# Shaping a minibinder against leucyl/phenylalanyl-tRNA--protein transferase

The starting design is a helical minibinder of 81 residues that rests its fourth helix and C-terminal tail against its target, a leucyl/phenylalanyl-tRNA--protein transferase from Actinomycetota.

Target sequence: MGVGADLEPGTILSAYRHGIFPMGLGPRGGPPLGWWSPDPRGVLLPGDLHVSRSLLRSLRSLEIRHDTAFAEVVAGCAAPGRDGAWITPRIARAYQQLHDLGWAHSVEVWQDDQLVGGLYGLAIGRLFAAESKFHRATDASKAAVVGLVRALEEDDRPWLVDVQWRTDHLATLGVREVSRSAYLEMVASAVAEALPSRWRGTPHGGGAHVRECASGDGMVSPSHAR

Starting design: GMEESLKEFEEAVKSGKITPYKLARLLGEGANTPEEIYELVDRMKEIFKKVAGKSGLSKKEIKEIEEALELHKKAMKNRLF

Predicted structure:
Amino acid sequence: MGVGADLEPGTILSAYRHGIFPMGLGPRGGPPLGWWSPDPRGVLLPGDLHVSRSLLRSLRSLEIRHDTAFAEVVAGCAAPGRDGAWITPRIARAYQQLHDLGWAHSVEVWQDDQLVGGLYGLAIGRLFAAESKFHRATDASKAAVVGLVRALEEDDRPWLVDVQWRTDHLATLGVREVSRSAYLEMVASAVAEALPSRWRGTPHGGGAHVRECASGDGMVSPSHAR
Amino acid sequence: GMEESLKEFEEAVKSGKITPYKLARLLGEGANTPEEIYELVDRMKEIFKKVAGKSGLSKKEIKEIEEALELHKKAMKNRLF
Repeated sequence: MGVGADLEPGTILSAYRHGIFPMGLGPRGGPPLGWWSPDPRGVLLPGDLHVSRSLLRSLRSLEIRHDTAFAEVVAGCAAPGRDGAWITPRIARAYQQLHDLGWAHSVEVWQDDQLVGGLYGLAIGRLFAAESKFHRATDASKAAVVGLVRALEEDDRPWLVDVQWRTDHLATLGVREVSRSAYLEMVASAVAEALPSRWRGTPHGGGAHVRECASGDGMVSPSHAR
Repeated sequence: GMEESLKEFEEAVKSGKITPYKLARLLGEGANTPEEIYELVDRMKEIFKKVAGKSGLSKKEIKEIEEALELHKKAMKNRLF
């Protein structure tokens, strides 16, 4: 399926609704853009998450936060100086814009007030398209996946995590493969749901500012001013 | 499939019509897994060595396609979640 060659929010969101994601294939992830729809597709599904005893122990010393350090998570995933880096400044800006609009989110792993891992991705209804993750401490990227699943399970509704491809690493967490046609049916159902309650509401990063109402005006509001 | 993509790649190289865009499309059409991408890239490198010198491609174009092939494996590894 053809999606435009740009990285505008509407283009990106439309592609993910159709099971398609872009990746730059030129030097350092630049043009041309490749358009991918894997068959089979790697997914994490309700009931499939596996948490080993060693991961459970690691979780005791780790703290999960959501959406407090999106730019820092993307920077950690980009890992400058790595051969074959694909997260260019252009891609980072596109996903920051999606974050500011409420579509992209970070799940962050902290230890002693230091960011030691995380993941970012897109939430479209109850689809979470997991884009990239990193770690600086043992198990911190796996802990981010646990944090993601916990957030999705807060609403007691079905969910779908897209991880593009199943790897041996992701298989240890319970990622399985489904056919492309099965994936597209799952996506159609998931994107039609309301967003997880954790991610409803105002975009991150801006102090809203009109929330302190000037007296006499407008307490207009949308549910607005929080 | 992979064999069809290899055939189209060879014909595009021989005719001097291979580009990074065509390469990206042939990779996407010919492979569904990271392992299939790695295999397809390696087989395309073999074909390119065999036929590029007879193709009418400029030295710049040959270098551009060689670089694109080399980078695809690395970029795929880094794209994996």

The binder's terminal Phe81 sits in a pocket lined by target Leu119, Ala130 to Lys133, Val145, Val163 and Leu170. Nearby, binder Arg79 and Lys74 form salt bridges with target Glu131 and Asp83, respectively. Helices 2 and 3 extend the interface over target Leu25, Pro32, Trp36 and Trp165.

All structures and outcomes here are computed predictions, judged at the interface rather than measured. Each round makes replacements in the working design, the best so far, and is compared with it.

## The tail and its neighbouring helix

Round 1 tries His72Arg/Leu80Met, which ranks about level with the start and is not kept. On helix 4, histidine lies against target Leu25, whereas arginine meets Trp36. In the tail, methionine covers target Trp165 and Thr167 just as leucine does.

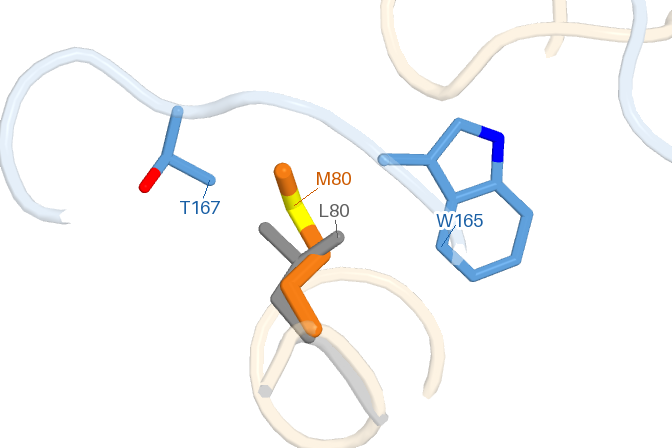
Leu80Met beside target Trp165 and Thr167, with the old side chain gray, the new one orange and target residues blue. Each close-up shows one of several predicted models, with close polar atoms joined by dashes; only those that persist from model to model count as bonds in the text.

In round 2, Phe81Leu scores about the same, so phenylalanine stays. Leucine no longer reaches target Leu119, Glu131 or Val145, but keeps the other pocket contacts and the backbone hydrogen bond to Lys133. A smaller hydrophobic group appears adequate here.

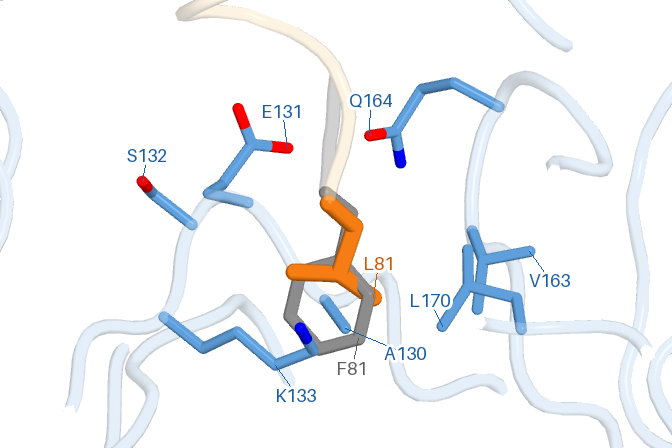
Phe81Leu among target Ala130, Lys133, Val163 and Leu170.

Round 3 tests Phe81Asp, which is predicted to bind more weakly and is dropped. The variant cannot be placed reliably on the target, so its contacts are unknown. Burying a carboxylate in a largely nonpolar pocket is probably costly.

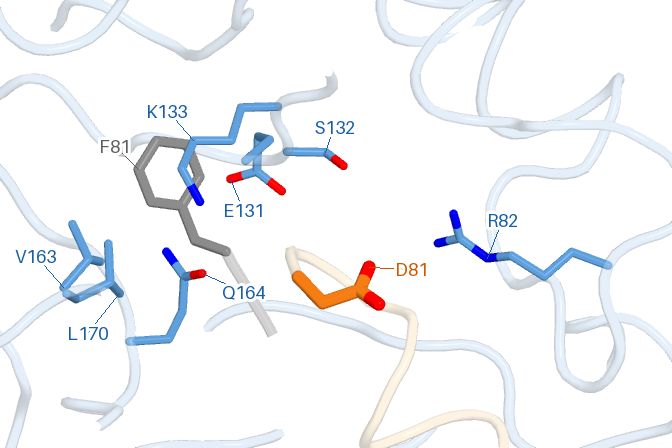
Phe81Asp laid onto the earlier design's pose, near target Glu131, Lys133 and Val163.

## Helices 2 and 4 and the terminal pocket

Gly28Ser, in round 4, is expected to enhance affinity and enters the working design. Glycine on helix 2 only grazes target Trp36, while serine rests against it. The added contact may help, as may exchanging a flexible glycine within a helix.

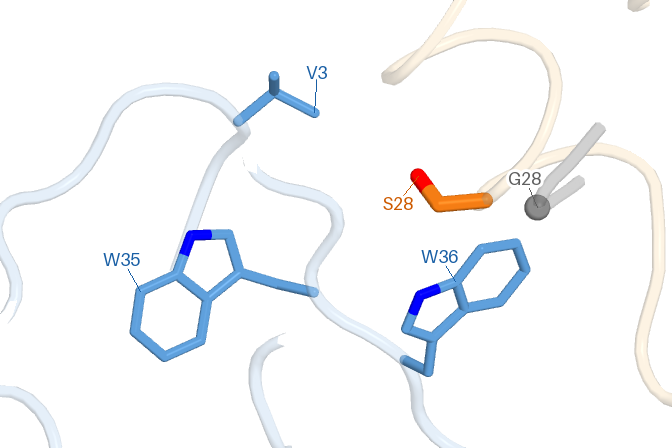
Gly28Ser beside target Val3, Trp35 and Trp36.

Round 5 combines Tyr21Glu/Leu71Asn, which ranks higher and is carried forward. On helix 2, tyrosine at this stage contacts target Val3, and so does glutamate. On helix 4, asparagine largely gives up leucine's contact with target Pro27, while binder Leu27 gains one with target Leu25. These shifts do not clearly explain the gain, and neither replacement can be credited alone.

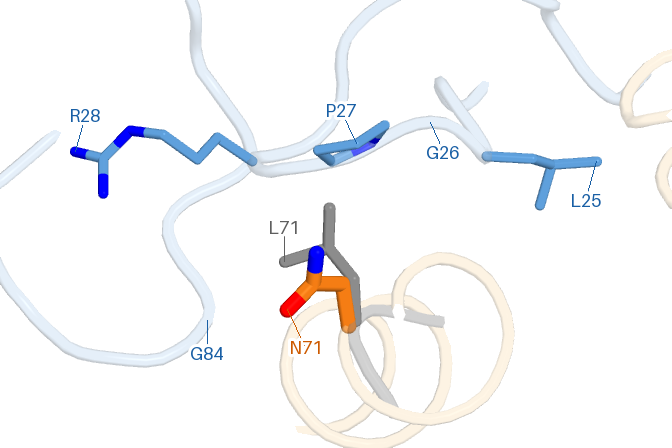
Leu71Asn near target Leu25, Gly26 and Pro27.

With Phe81Tyr, round 6 scores far below the working design and is discarded. No dependable bound arrangement emerges. Tyrosine adds only a hydroxyl, which suggests that the pocket lacks either room or a hydrogen-bond partner for it.

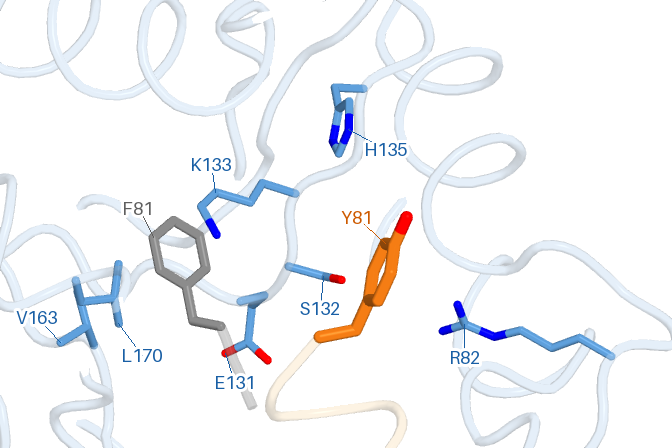
Phe81Tyr superimposed on the earlier design's pose, near target Lys133, His135 and Leu170.

Round 7 pairs Ala68Gly/Phe81Leu, which is expected to reduce affinity and is not kept. Glycine on helix 4 loses alanine's faint contact with target Leu25, and leucine fills less of the pocket, this time without the bond to Lys133. Binder Leu27 also leaves target Leu25, although binder Asn71 gains a hydrogen bond to the Gly26 backbone. Since Phe81Leu alone is neutral in round 2, suspicion falls on the helix-loosening glycine or on the combination.

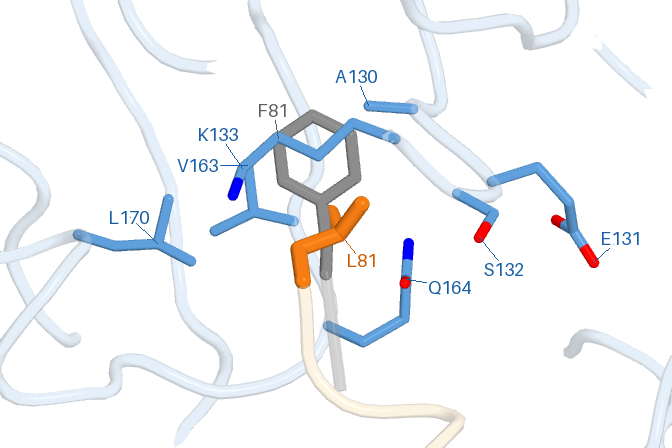
Phe81Leu with target Ala130, Ser132, Lys133 and Val163.

In round 8, Phe81His ranks far lower, and phenylalanine remains. The variant's position on the target is uncertain. As with aspartate and tyrosine, polarity is a plausible cause: an aromatic ring alone does not seem to satisfy this pocket.

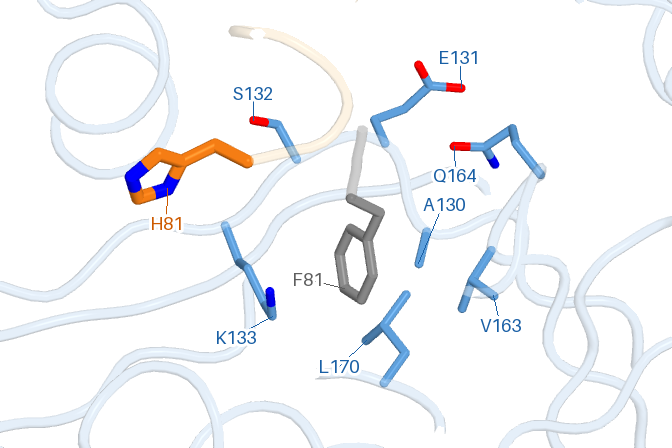
Phe81His laid onto the earlier design's pose, among target Ala130, Val163 and Leu170.

## Helix 4 along the target's Leu25 loop

Round 9 makes His72Ser, which is predicted to bind more tightly and is adopted. Histidine by now contacts target Leu25 and Trp36, whereas serine only brushes Leu25. Binder Ala75 takes over from Ala24 against that leucine, and binder Asn78 shifts its packing from target Arg82 to Ala85. A small side chain may let the helix settle more comfortably than histidine or arginine allows.

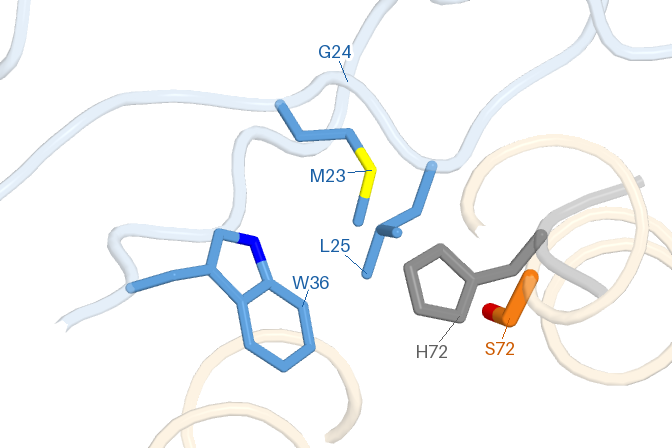
His72Ser near target Met23, Leu25 and Trp36.

Ala68Ile, in round 10, scores above the working design and is retained. Alanine hardly reaches target Leu25, while isoleucine lies against Pro32, and binder Arg79 gains a hydrogen bond to the backbone of target Pro22. The larger hydrophobic group probably fills spare space beside the loop.

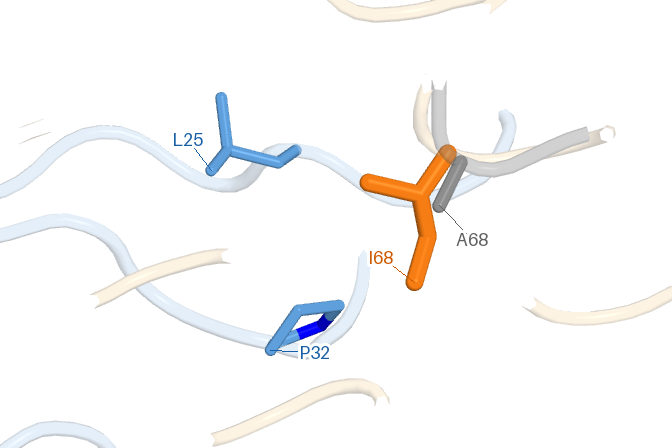
Ala68Ile with target Leu25 and Pro32.

Round 11 introduces Ile37Leu/Glu67Phe, which ranks higher and becomes the working design. On helix 3, leucine preserves the contact with target Trp36. On helix 4, phenylalanine covers target Gly26 and Pro27, where glutamate only skims the proline. Binder Ile68 also reaches target Leu25, and binder Asn32 bonds backbone to backbone with target Asp39. Aromatic rings often pack well on proline, but the pairing leaves each replacement's share unknown.

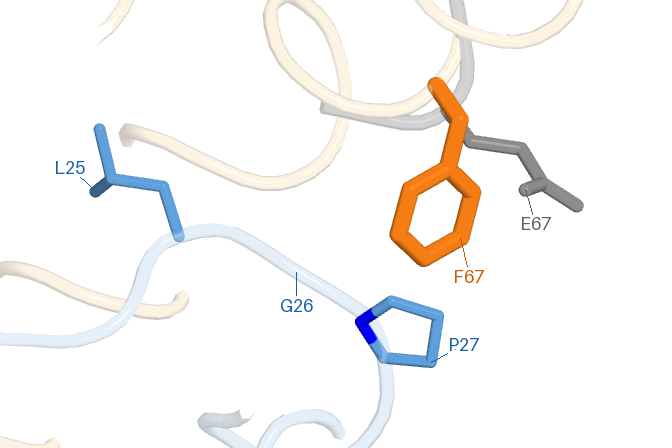
Glu67Phe beside target Leu25, Gly26 and Pro27.

## Helices 1 to 3 and the target's Trp36 strand

In round 12, Leu37Phe leaves predicted affinity about unchanged, so leucine stays. Both side chains rest on target Trp36. Binder Asn32 exchanges one kind of hydrogen bond to target Asp39 for another, and binder Met76 loses target Met23. Extra bulk here brings no evident benefit.

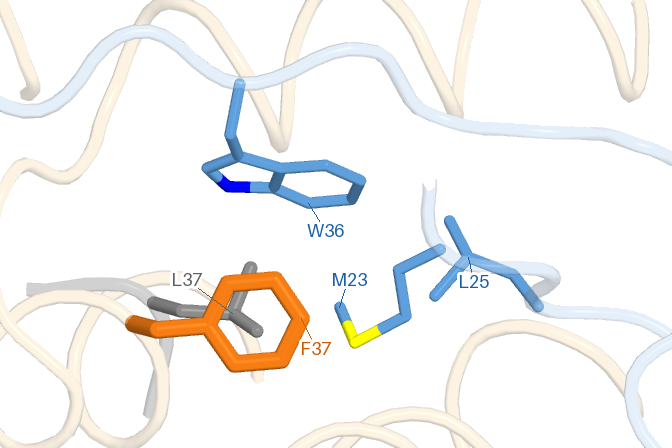
Leu37Phe near target Met23, Leu25 and Trp36.

Round 13 tries Ser5Ala, which ranks about the same and is not adopted. Neither residue makes a lasting contact with the target from this helix 1 position, consistent with the flat result.

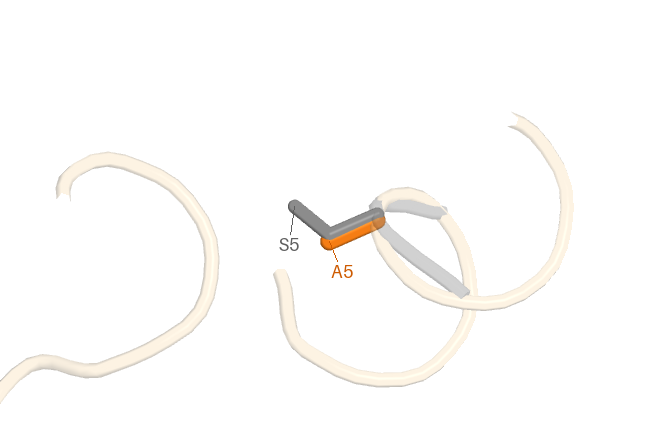
Ser5Ala, with no target residue close enough to draw.

Leu27Val/Ser28Lys, in round 14, is predicted to bind more weakly and is set aside. Valine meets target Leu25 and Trp36 more fully than leucine does. Lysine keeps Trp36 but lacks serine's contact with Gly34 and its hydrogen bond to the Trp35 backbone. Among other shifts, binder Asn32 loses its backbone bond to target Asp39, and binder Ser72 replaces Asn71 in bonding to target Leu25. A long, charged residue may fit poorly against this strand, though lysine is not tested alone.

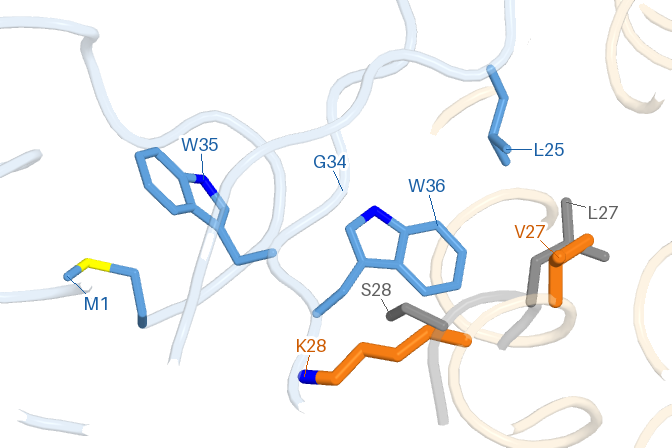
Leu27Val/Ser28Lys beside target Leu25, Gly34, Trp35 and Trp36.

## From helix 4 into the tail

Round 15 tests Ile68Trp, which scores below the working design, so isoleucine remains. Tryptophan keeps target Leu25 and Pro32 and adds Gly26 and Pro27. Binder Met76 gains target Trp36, but binder Phe67 loses Gly26. The large ring may compete with its neighbour for the same loop, so touching more of the target need not help.

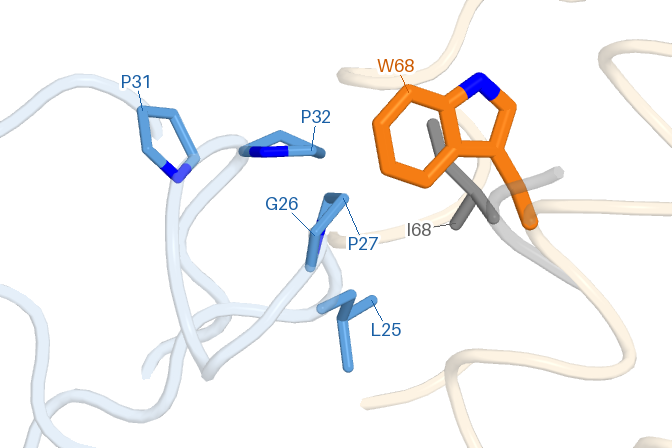
Ile68Trp with target Leu25, Gly26, Pro27 and Pro32.

In round 16, Ala75Phe/Phe81Tyr is expected to reduce affinity and is dropped. Alanine on helix 4 lightly touches target Met23 to Leu25, while phenylalanine spreads over Leu25, Gly26, Gly29 and Gly84. Tyrosine, however, retains only a glancing contact with Lys133 in the pocket. Binder Asn71 loses its hydrogen bonds to target Leu25 and Gly26, as does binder Arg79 to target Tyr16. Round 6 makes tyrosine a likely contributor, although bulk at position 75 may also matter.

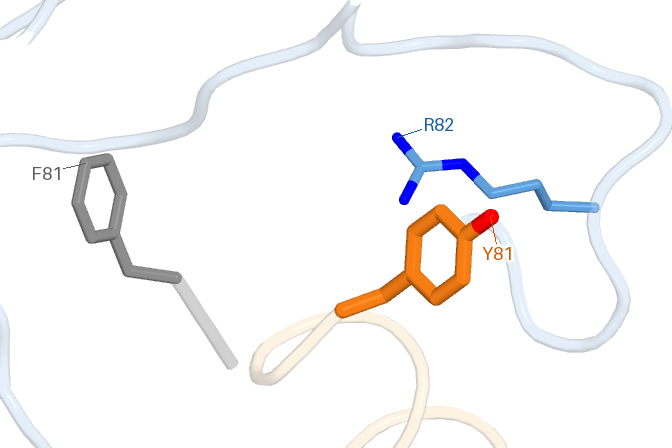
Phe81Tyr near target Arg82, with the old binder laid onto the new pose.

Round 17 makes Met76Gln/Asn78His, which scores about level and is not kept. Glutamine preserves methionine's contacts with target Met23 and Trp165. Histidine rests on target Asp83 without asparagine's hydrogen bonds to Asp83, Gly84 and Trp86. Binder Lys74 loses its salt bridge and binder Asn32 its bond to Trp165, which binder Arg79 now touches. The contacts do not explain why these losses cost so little.

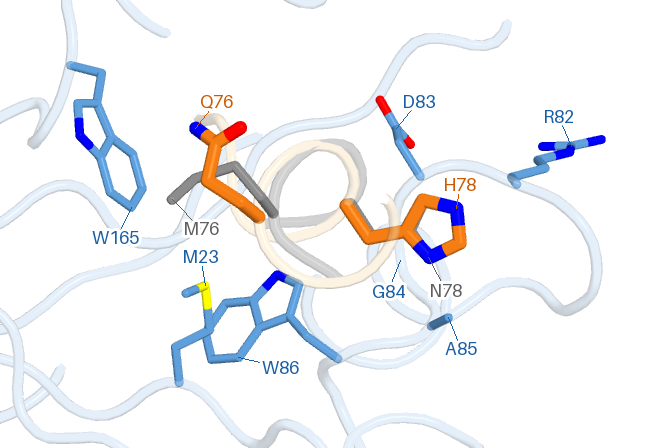
Met76Gln/Asn78His among target Met23, Asp83, Trp86 and Trp165.

## The whole interface

The best design of the series carries Tyr21Glu/Gly28Ser/Ile37Leu/Glu67Phe/Ala68Ile/Leu71Asn/His72Ser. It ranks far higher than the start, and its interface is predicted with confidence.

Final design: GMEESLKEFEEAVKSGKITPEKLARLLSEGANTPEELYELVDRMKEIFKKVAGKSGLSKKEIKEIEFILENSKKAMKNRLF

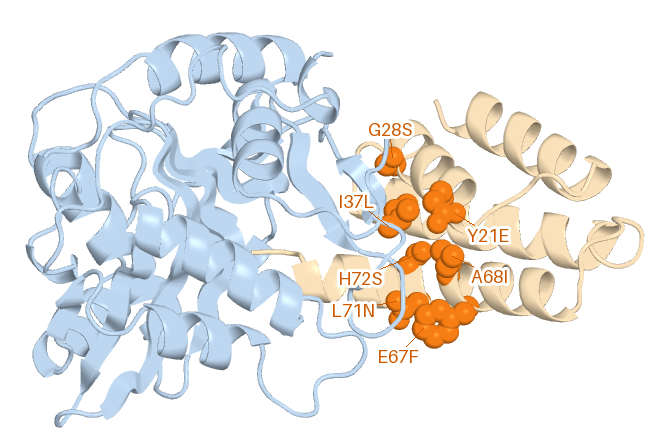
The final complex, with the target pale blue, the binder pale orange and side chains that differ from the start as orange spheres.

## What this target wants from a binder

The predictions favor a nonpolar anchor at binder position 81. Phenylalanine suits the pocket, and leucine is tolerated as a single replacement. Beside it, binder Arg79 pairs with target Glu131 and lies against Phe21, Met23 and Trp86, though it is never varied. Binder Pro34, Met76 and Leu80 cover target Trp165, while the polar links from binder Lys74 and Asn78 appear less essential.

Along the target's Leu25 loop, the favored binder combines an aromatic ring at 67, a medium-sized hydrophobic residue at 68, a backbone-bonding asparagine at 71 and a small serine at 72. Against target Trp36, it has a small hydrogen-bonding residue at 28 and a hydrophobic one at 37.

The predictions argue most clearly against polar or charged groups at 81, and also against tryptophan at 68. Glycine at 68, valine at 27, lysine at 28 and phenylalanine at 75 call for caution, although each appears only within a lower-ranking pair.